The starting design was an 82-residue minibinder that laid its beta strands against strands and loops of the target, an elongation factor P C-terminal domain-containing protein from the Patescibacteria group. All structures here were modeled, so every effect on binding is a prediction rather than a measurement.

Target sequence: MLKYNDLRKGVIFLLEGEPYEVLEYSITAQGQHRRPVSKTKIRNLKTGAIISRNFKQSEEFDGAEIETKKIKFIFGHRGKYIFSEIDNPSKRFELTSGVLGEKTQYLRPAVELEAISFQEKIINIKLPIKMDFRVVECPPDFKGNTAQAGTKTATIETGAKIEVPMFIKRGNIIRVNTQENTYVERVKSDTLY

Starting design: GRTYILEPLVIVQFPTDDPDARQFVVVHEDDDGDLLLVTVDLYDSGRLDSETDNGDEVEISPADLAILQRLAAEGETVYVPR

Computed backbone of the complex, before any changes:
């Protein structure tokens, strides 16, 4: 049983019989009597639909009974994304951009990840929490020194845009938290190719 | 054999239990814009088996074969054309 305050980011639970993944979570005290409420944004893993829900302290939930299996991403084309079992390239399945939503921004061919199965059917994927990417575009450092404490928008090899420290350059490899969509660290400083 | 393959969209290498073989999926876009996925087994002997999901045998171009051989020799897991 999961309580209203156990629905942390990344948790998968049952809501009205459907498997949901928590995307955002916060606790607020409201009013003068300060009864806490958890405010969430959650995704239906079967449909990709995102909704906002508030849960009271009295509400309890079952965890979704999911199974995971290691898979490999092959290629995305026209809103369709093809994966295979890691040990069997001929056993493939397809998920749509509608179901996957923003997860597609981190899909690089050959990446290893997990399939999420619910009731014996693959319904979604789980990205590694941290992934490494090459920066393919970012603004240069300017002489104005406005970069001392700021960030800039980098484009990684998948086309996703990540806010990074000003010292990041094209060609750097950066580690990204795929759940928070945030820069974690620079992995290697190879500026020559 | 039939001659099909020209410019792949991506080639992905898979691990195998056979130390003398390498396995790949070659992704190609057909004339209708649909994806054609070809499973390729490349052996140390130089022998190559390639087929689509429907079981149709596919002939791999010399250029693509060179790419597969390079990926196998260097241990690279993915090839994306420039």
């Amino acid at each position: 049983m999961l309580k209203y305050n156990d629905l942390r980011k990344g948790v998968i639970f049952l809501l009205e019989g459907e498997p949901y993944e928590v995307l955002e979570y916060s606790i607020t005290a409201q009013g003068q009597h300060r009864r806490p409420v958890s405010k969430t944004k959650i995704r239906n893993l079967k449909t990709g639909a995102i909704i906002s829900r508030n849960f009271k302290q009295s509400e309890e939930f079952d965890g979704a009974e999911i199974e995971t299996k290691k898979i490999k991403f092959i290629f995305g084309h026209r809103g369709k994304y093809i994966f295979s079992e890691i040990d069997n390239p001929s056993k493939r399945f397809e998920l749509t951009s509608g179901v996957l939503g923003e997860k597609t921004q981190y899909l690089r061919p050959a990446v290893e990840l997990e399939a999420i199965s619910f009731q014996e059917k693959i319904i979604n994927i789980k990205l590694p929490i941290k992934m490494d990417f090459r920066v393919v575009e970012c603004p240069p450092d300017f002489k104005g020194n406005t970069a001392q404490a700021g960030t800039k928008t980098a484009t990684i090899e998948t086309g996703a845009k990540i806010e990074v420290p000003m010292f990041i350059k094209r060609g750097n490899i950066i580690r990204v938290n795929t759940q928070e969509n945030t820069y974690v660290e620079r992995v290697k400083s190879d500026t020559l190719y | 054999g039939r001659t099909y393959i020209l410019e792949p969209l991506v080639i992905v290498q898979f691990p195998t239990d056979d130390p003398d073989a390498r396995q790949f999926v070659v992704v190609h876009e057909d004339d209708d814009g649909d994806l054609l996925l070809v499973t390729v087994d490349l052996y140390d002997s130089g022998r190559l088996d390639s087929e689509t999901d429907n079981g149709d045998e596919v002939e791999i171009s010399p250029a693509d074969l060179a790419i597969l051989q390079r990926l196998a020799a260097e241990g690279e897991t993915v090839y994306v054309p420039r």

On the binder's first strand, L9, V10 and V12 covered a nonpolar patch formed by target I74, F75, P109 and A110. Binder Q13 made a backbone hydrogen bond to target K72, and binder F14 lay among target K72, I74, S84 and P89. On the second strand, Q23 and V25 met target P89, V27 met target F75, and E29 paired with target R78.

On the third strand, G33 made backbone hydrogen bonds to target H77 and R78, L35 rested on target H77, and L37 lay against target I82 and R92. From the binder's loops, D53 formed a salt bridge with target R92, and V78 touched target P109 and A110. This design was the first reference.

## Variant 1: positions 12 and 23

Mutating V to F at position 12 and Q to F at position 23 was predicted to weaken binding greatly. Binder V12 had fitted against target I74 and A110, and binder Q23 against target P89. The variant could not be placed reliably on the target. The rings may have been too bulky for the space between the strands, though neither was tested alone.

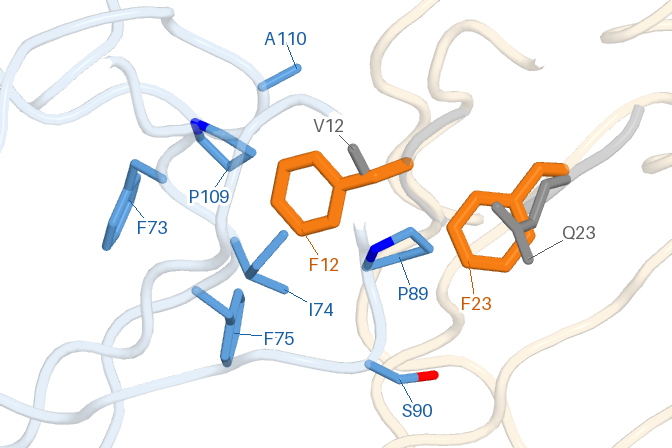
V to F at position 12 and Q to F at position 23, laid onto the earlier design's pose near target I74, P89 and A110, with old side chains gray, new ones orange and target residues blue. The close-ups each come from a single predicted structure, whose polar contacts are dashed; some don't hold up in repeat predictions, and the text doesn't count them.

## Variant 2: position 78

With V to A at position 78, predicted affinity rose. In this binder loop, valine had touched target P109 and A110, while alanine kept only P109. Losing a contact does not itself explain a gain, but the smaller side chain may have let the loop settle more comfortably. This variant became the reference.

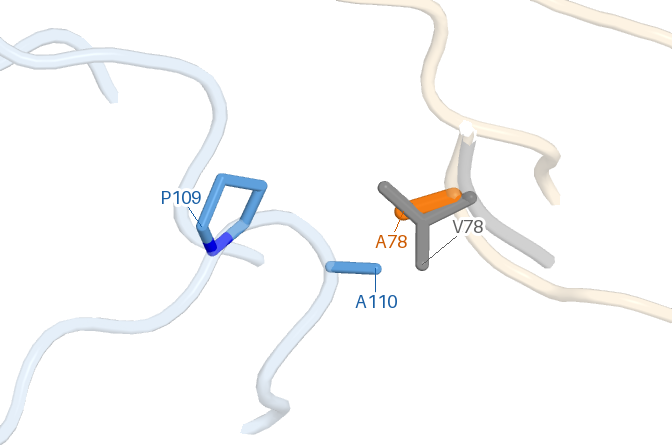
V to A at position 78, beside target P109 and A110.

## Variant 3: positions 9, 14 and 53

The combination of L to K at position 9, F to N at position 14 and D to Y at position 53 made predicted affinity fall steeply. No dependable binding arrangement emerged. The mutations put a charge where leucine had met target F75, removed the ring beside target I74 and P89, and took away the acid paired with target R92. Any of these could have contributed.

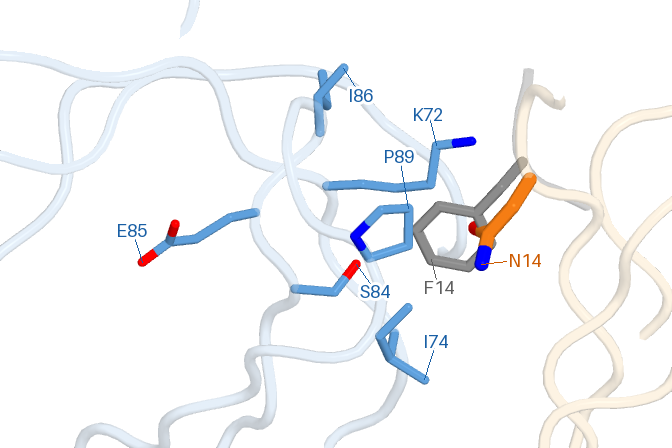
F to N at position 14, with target K72, I74, S84 and P89.

## Variant 4: positions 14, 29 and 80

A variant carrying F to L at position 14, E to F at position 29 and V to E at position 80 was predicted to weaken binding. Binder L14 reached only target P89, giving up K72, I74 and S84. Binder F29 and E80 made fuller contact with target H77 and P109, respectively, than their predecessors had.

Elsewhere, binder P15 gained target P89 and binder L35 gained target F75, but binder Q23 and V25 left P89, and binder G33 lost its hydrogen bond to target H77. The added contacts apparently could not offset these losses and that of the broad ring at position 14.

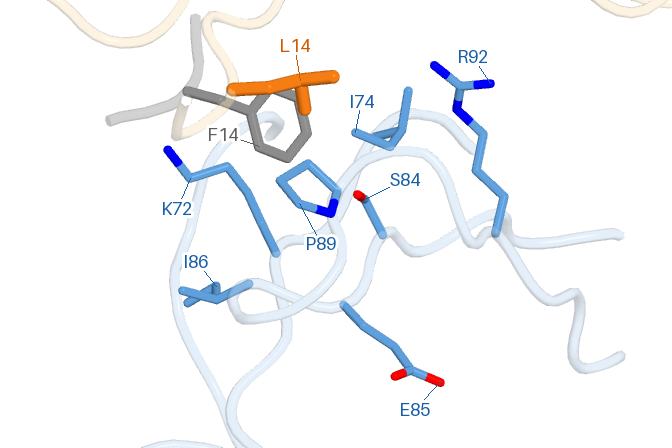
F to L at position 14, with target K72, I74, S84 and P89.

## Variant 5: positions 27 and 35

After V to F at position 27 and L to G at position 35, predicted affinity fell sharply. On neighboring binder strands, V27 had rested on target F75 and L35 on target H77. The variant's placement was too uncertain to show new contacts. Phenylalanine may have crowded the site, while glycine removed a side chain and tends to destabilize strands.

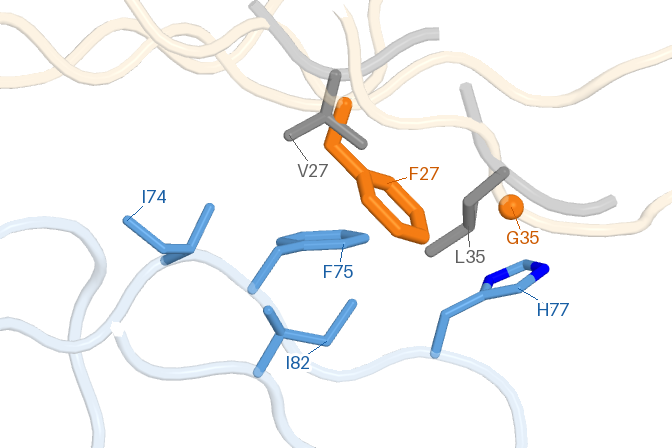
V to F at position 27 and L to G at position 35, near target F75 and H77.

## Variant 6: positions 29 and 50

Together, E to A at position 29 and S to A at position 50 were predicted to strengthen binding. In the reference, binder E29 by then only grazed target H77, and binder S50, on the fourth strand, had no lasting target contact. Neither alanine engaged the target, so the contacts do not explain the gain. Both mutations joined A78 in the new reference.

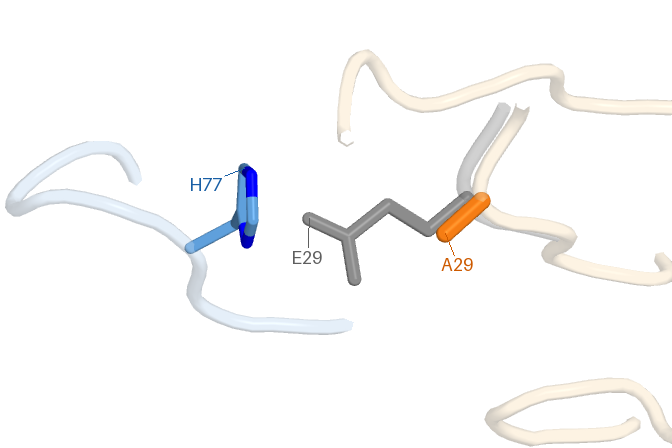
E to A at position 29, near target H77.

## Variant 7: positions 13, 23 and 32

With Q to N at position 13, Q to D at position 23 and D to E at position 32, predicted affinity fell. Each kept its role: binder N13 held the backbone hydrogen bond to target K72, D23 stayed on target P89, and E32 still just brushed target R78. Elsewhere, binder V12 gained target K72, while binder P15 and V25 lost contacts that the reference made with target I86 and I74. A small shift in seating may have been responsible.

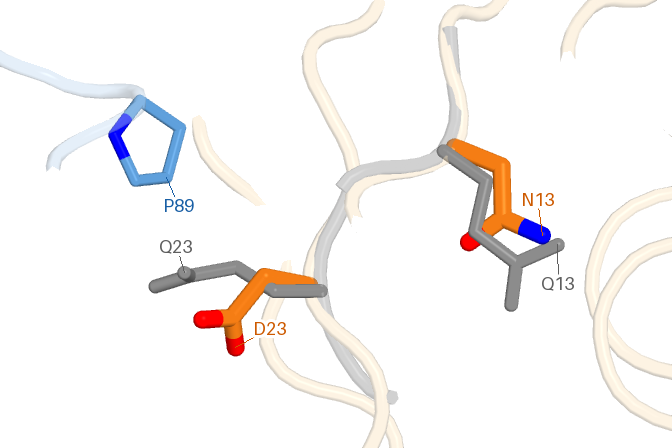
Q to N at position 13 and Q to D at position 23, with target P89.

## Variant 8: positions 10 and 35

Changing V to Y at position 10 and L to R at position 35 was predicted to weaken binding severely. Both binder residues had lain against target F75, with V10 also on target P109 and L35 on target H77. Modeling gave no trustworthy complex. The surface around F75 probably suited moderate aliphatic side chains better than a large ring or a charge that is costly to bury.

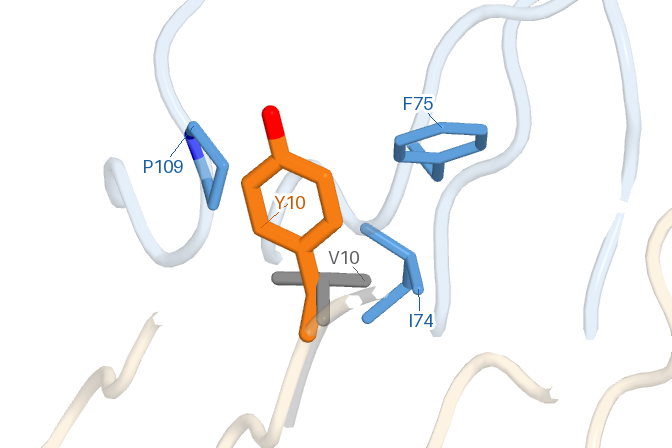
V to Y at position 10, beside target I74, F75 and P109.

## Variant 9: positions 14, 15 and 78

This variant combined F to W at position 14, P to L at position 15 and A to I at position 78, and predicted affinity fell far below the reference. Binder W14 kept most of the phenylalanine's partners and hydrogen-bonded to the backbone of target I86, but binder L15 lost the proline's contact with I86.

Binder I78 still met target P109, yet binder V10 and V80 came away from it, and binder V25 left target I74. Extra bulk at position 78 may have displaced its neighbors, consistent with the earlier preference for alanine, although the other mutations could also have been responsible.

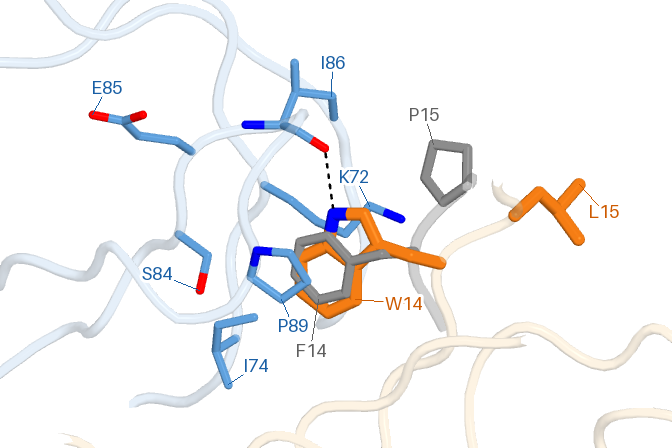
F to W at position 14 and P to L at position 15, with target K72, I74, I86 and P89.

## Variant 10: positions 29, 39 and 77

The mutations A to E at position 29, T to D at position 39 and T to D at position 77 were jointly predicted to strengthen binding. Both threonines had only skimmed the target. On the binder's third strand, D39 now rested on target S90 and formed a salt bridge with target R92, while binder D77 paired with target K72 from a loop. The restored binder E29 lightly touched target H77, and binder V25 lost target P89.

Matching acids to the target's basic side chains was the likeliest source of the gain, though no mutation was isolated. All three were carried into the new reference.

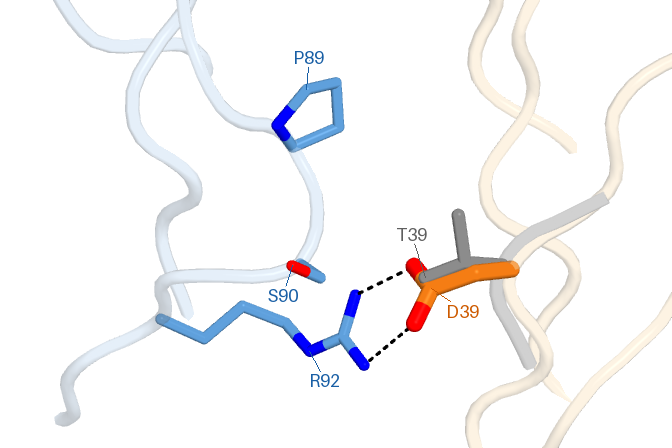
T to D at position 39, with target P89, S90 and R92.

## Variant 11: positions 37, 39 and 53

Following L to A at position 37, D to Y at position 39 and D to E at position 53, predicted affinity fell a long way. Binder A37 lost target I82 and scarcely reached target R92. Binder Y39 lay on target P89 and S90 but traded the salt bridge with R92 for a hydrogen bond, while binder E53 kept its own bridge.

Farther off, binder V25, G33 and D77 lost their links to target I74, H77 and K72, respectively. Reduced nonpolar cover and charge pairing around R92 may have loosened the wider interface.

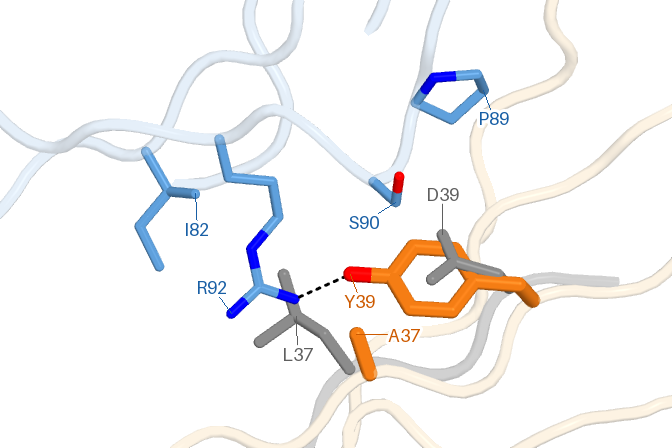
D to Y at position 39 and L to A at position 37, with target I82, P89, S90 and R92.

## Variant 12: position 57

Mutating E to D at position 57 left predicted affinity about the same. This binder loop residue kept its charge and made no persistent target contact in either form, so its length probably mattered little. The reference was retained.

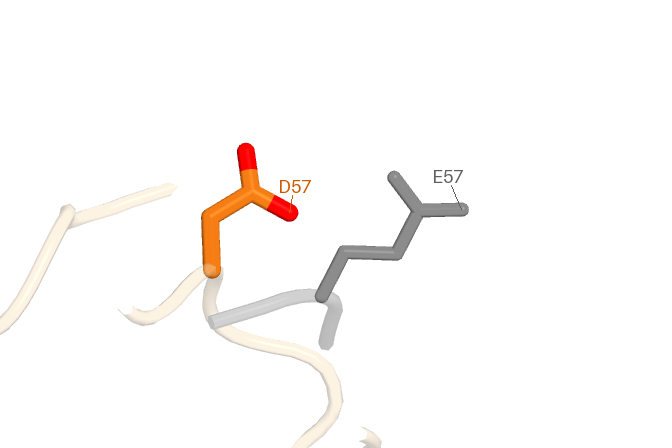
E to D at position 57, with no target residue close enough to be drawn.

## Variant 13: positions 39, 69 and 78

Combining D to T at position 39, Q to N at position 69 and A to E at position 78 was predicted to weaken binding substantially. Binder T39 offered target R92 a hydrogen bond in place of the salt bridge. Binder E78 stayed on target P109 but brought its negative charge close to target E157, and binder V80 lost P109. Position 69, in the binder's helix, had no steady partner before or after. Lost attraction and added repulsion plausibly both contributed.

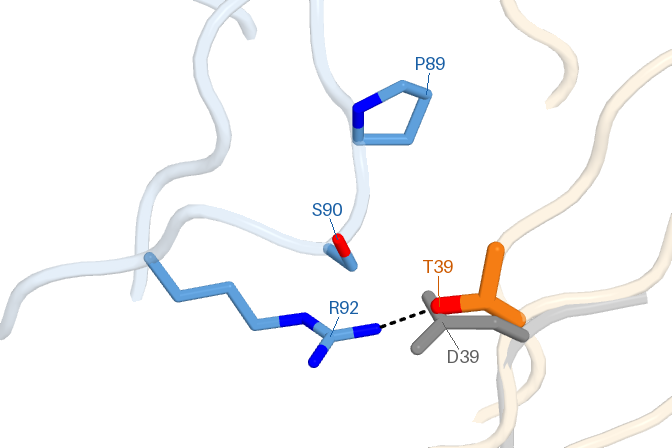
D to T at position 39, with target P89, S90 and R92.

## Variant 14: positions 23, 48 and 59

With Q to R at position 23, L to V at position 48 and E to T at position 59, predicted affinity held roughly level. Binder R23 lay on target P89 as glutamine had, perhaps because both offer a flexible hydrocarbon stem. Binder positions 48, on the fourth strand, and 59, in a loop, stayed out of the interface. None of the mutations was kept.

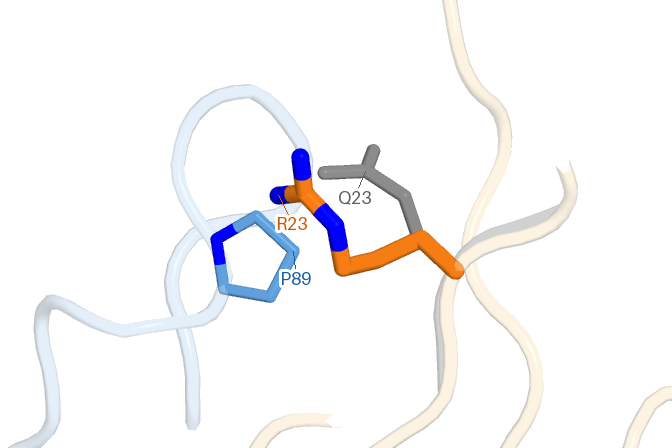
Q to R at position 23, beside target P89.

## Variant 15: positions 32 and 34

The pair D to S at position 32 and D to S at position 34 was predicted to leave binding essentially unchanged. Binder D32 had brushed target R78 and binder D34 had formed a salt bridge with it, whereas neither serine held a contact. That bridge apparently added little, as often happens with charge pairs exposed to water. The reference stayed in place.

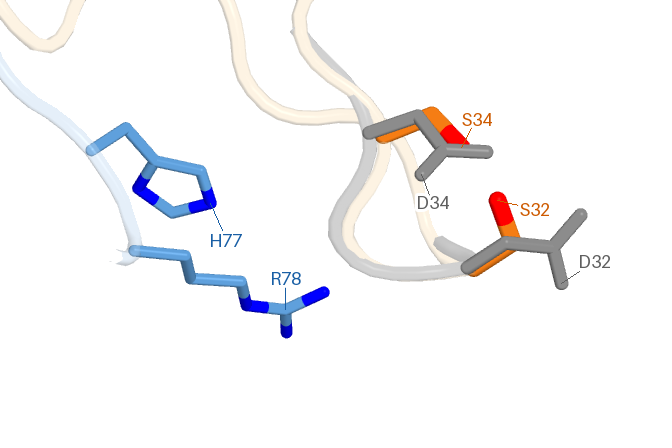
D to S at positions 32 and 34, near target H77 and R78.

## Variant 16: positions 14 and 78

When F to A at position 14 was paired with A to G at position 78, predicted affinity fell heavily. Binder F14 had spanned target K72, I74, S84, I86 and P89, and binder A78 had touched target P109. The variant found no well-defined position on the target. Removing the ring was a likely cause, but glycine also took away a methyl group and may have loosened the loop.

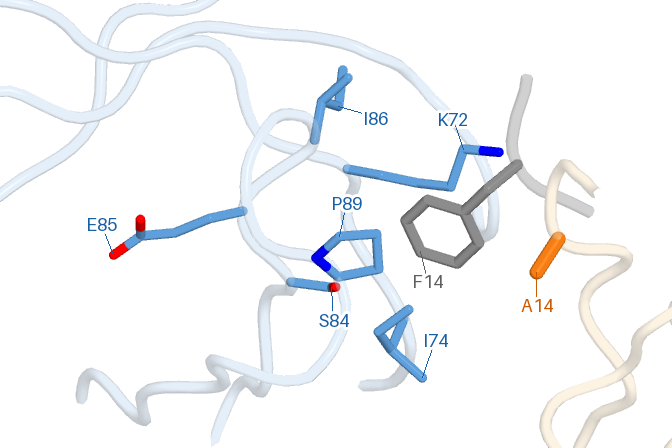
F to A at position 14, with target K72, I74, S84, I86 and P89.

## The final design

Variant 10 was the best overall, with predicted affinity far above that of the starting design. It carried T to D at position 39, S to A at position 50, T to D at position 77 and V to A at position 78. Position 29 had returned to its original E.

Final sequence: GRTYILEPLVIVQFPTDDPDARQFVVVHEDDDGDLLLVDVDLYDSGRLDAETDNGDEVEISPADLAILQRLAAEGEDAYVPR

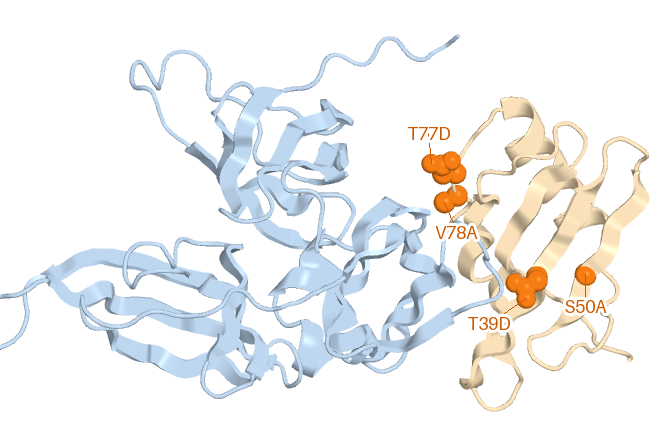
The whole final complex, with the target pale blue, the binder pale orange and the side chains that differ from the start as orange spheres.

## What the predictions favored

The predictions favored a closely fitted nonpolar center: binder L9, V10, V12, V25 and L35 over target I74 and F75, binder L37 against target I82 and R92, and phenylalanine at binder position 14 reaching from target K72 to P89. Backbone hydrogen bonds from binder Q13 and G33 accompanied this packing. Beside target P109, alanine was preferred to valine at binder position 78, the only gain traced to a single mutation.

Around that center, the predictions favored acids at binder positions 39 and 53 facing target R92, and at position 77 facing target K72. Pairing with target R78 appeared optional, and binder position 23 accepted either Q or R.

The changes to avoid came from combined mutations, so individual blame remained uncertain. The predictions disfavored variants that replaced binder F14, put large rings at positions 10, 12 or 27, set charges against target F75, or cut back binder L35 or L37. They also went against variants with glycine, a bulky side chain or an acid at binder position 78, where a negative charge approached target E157.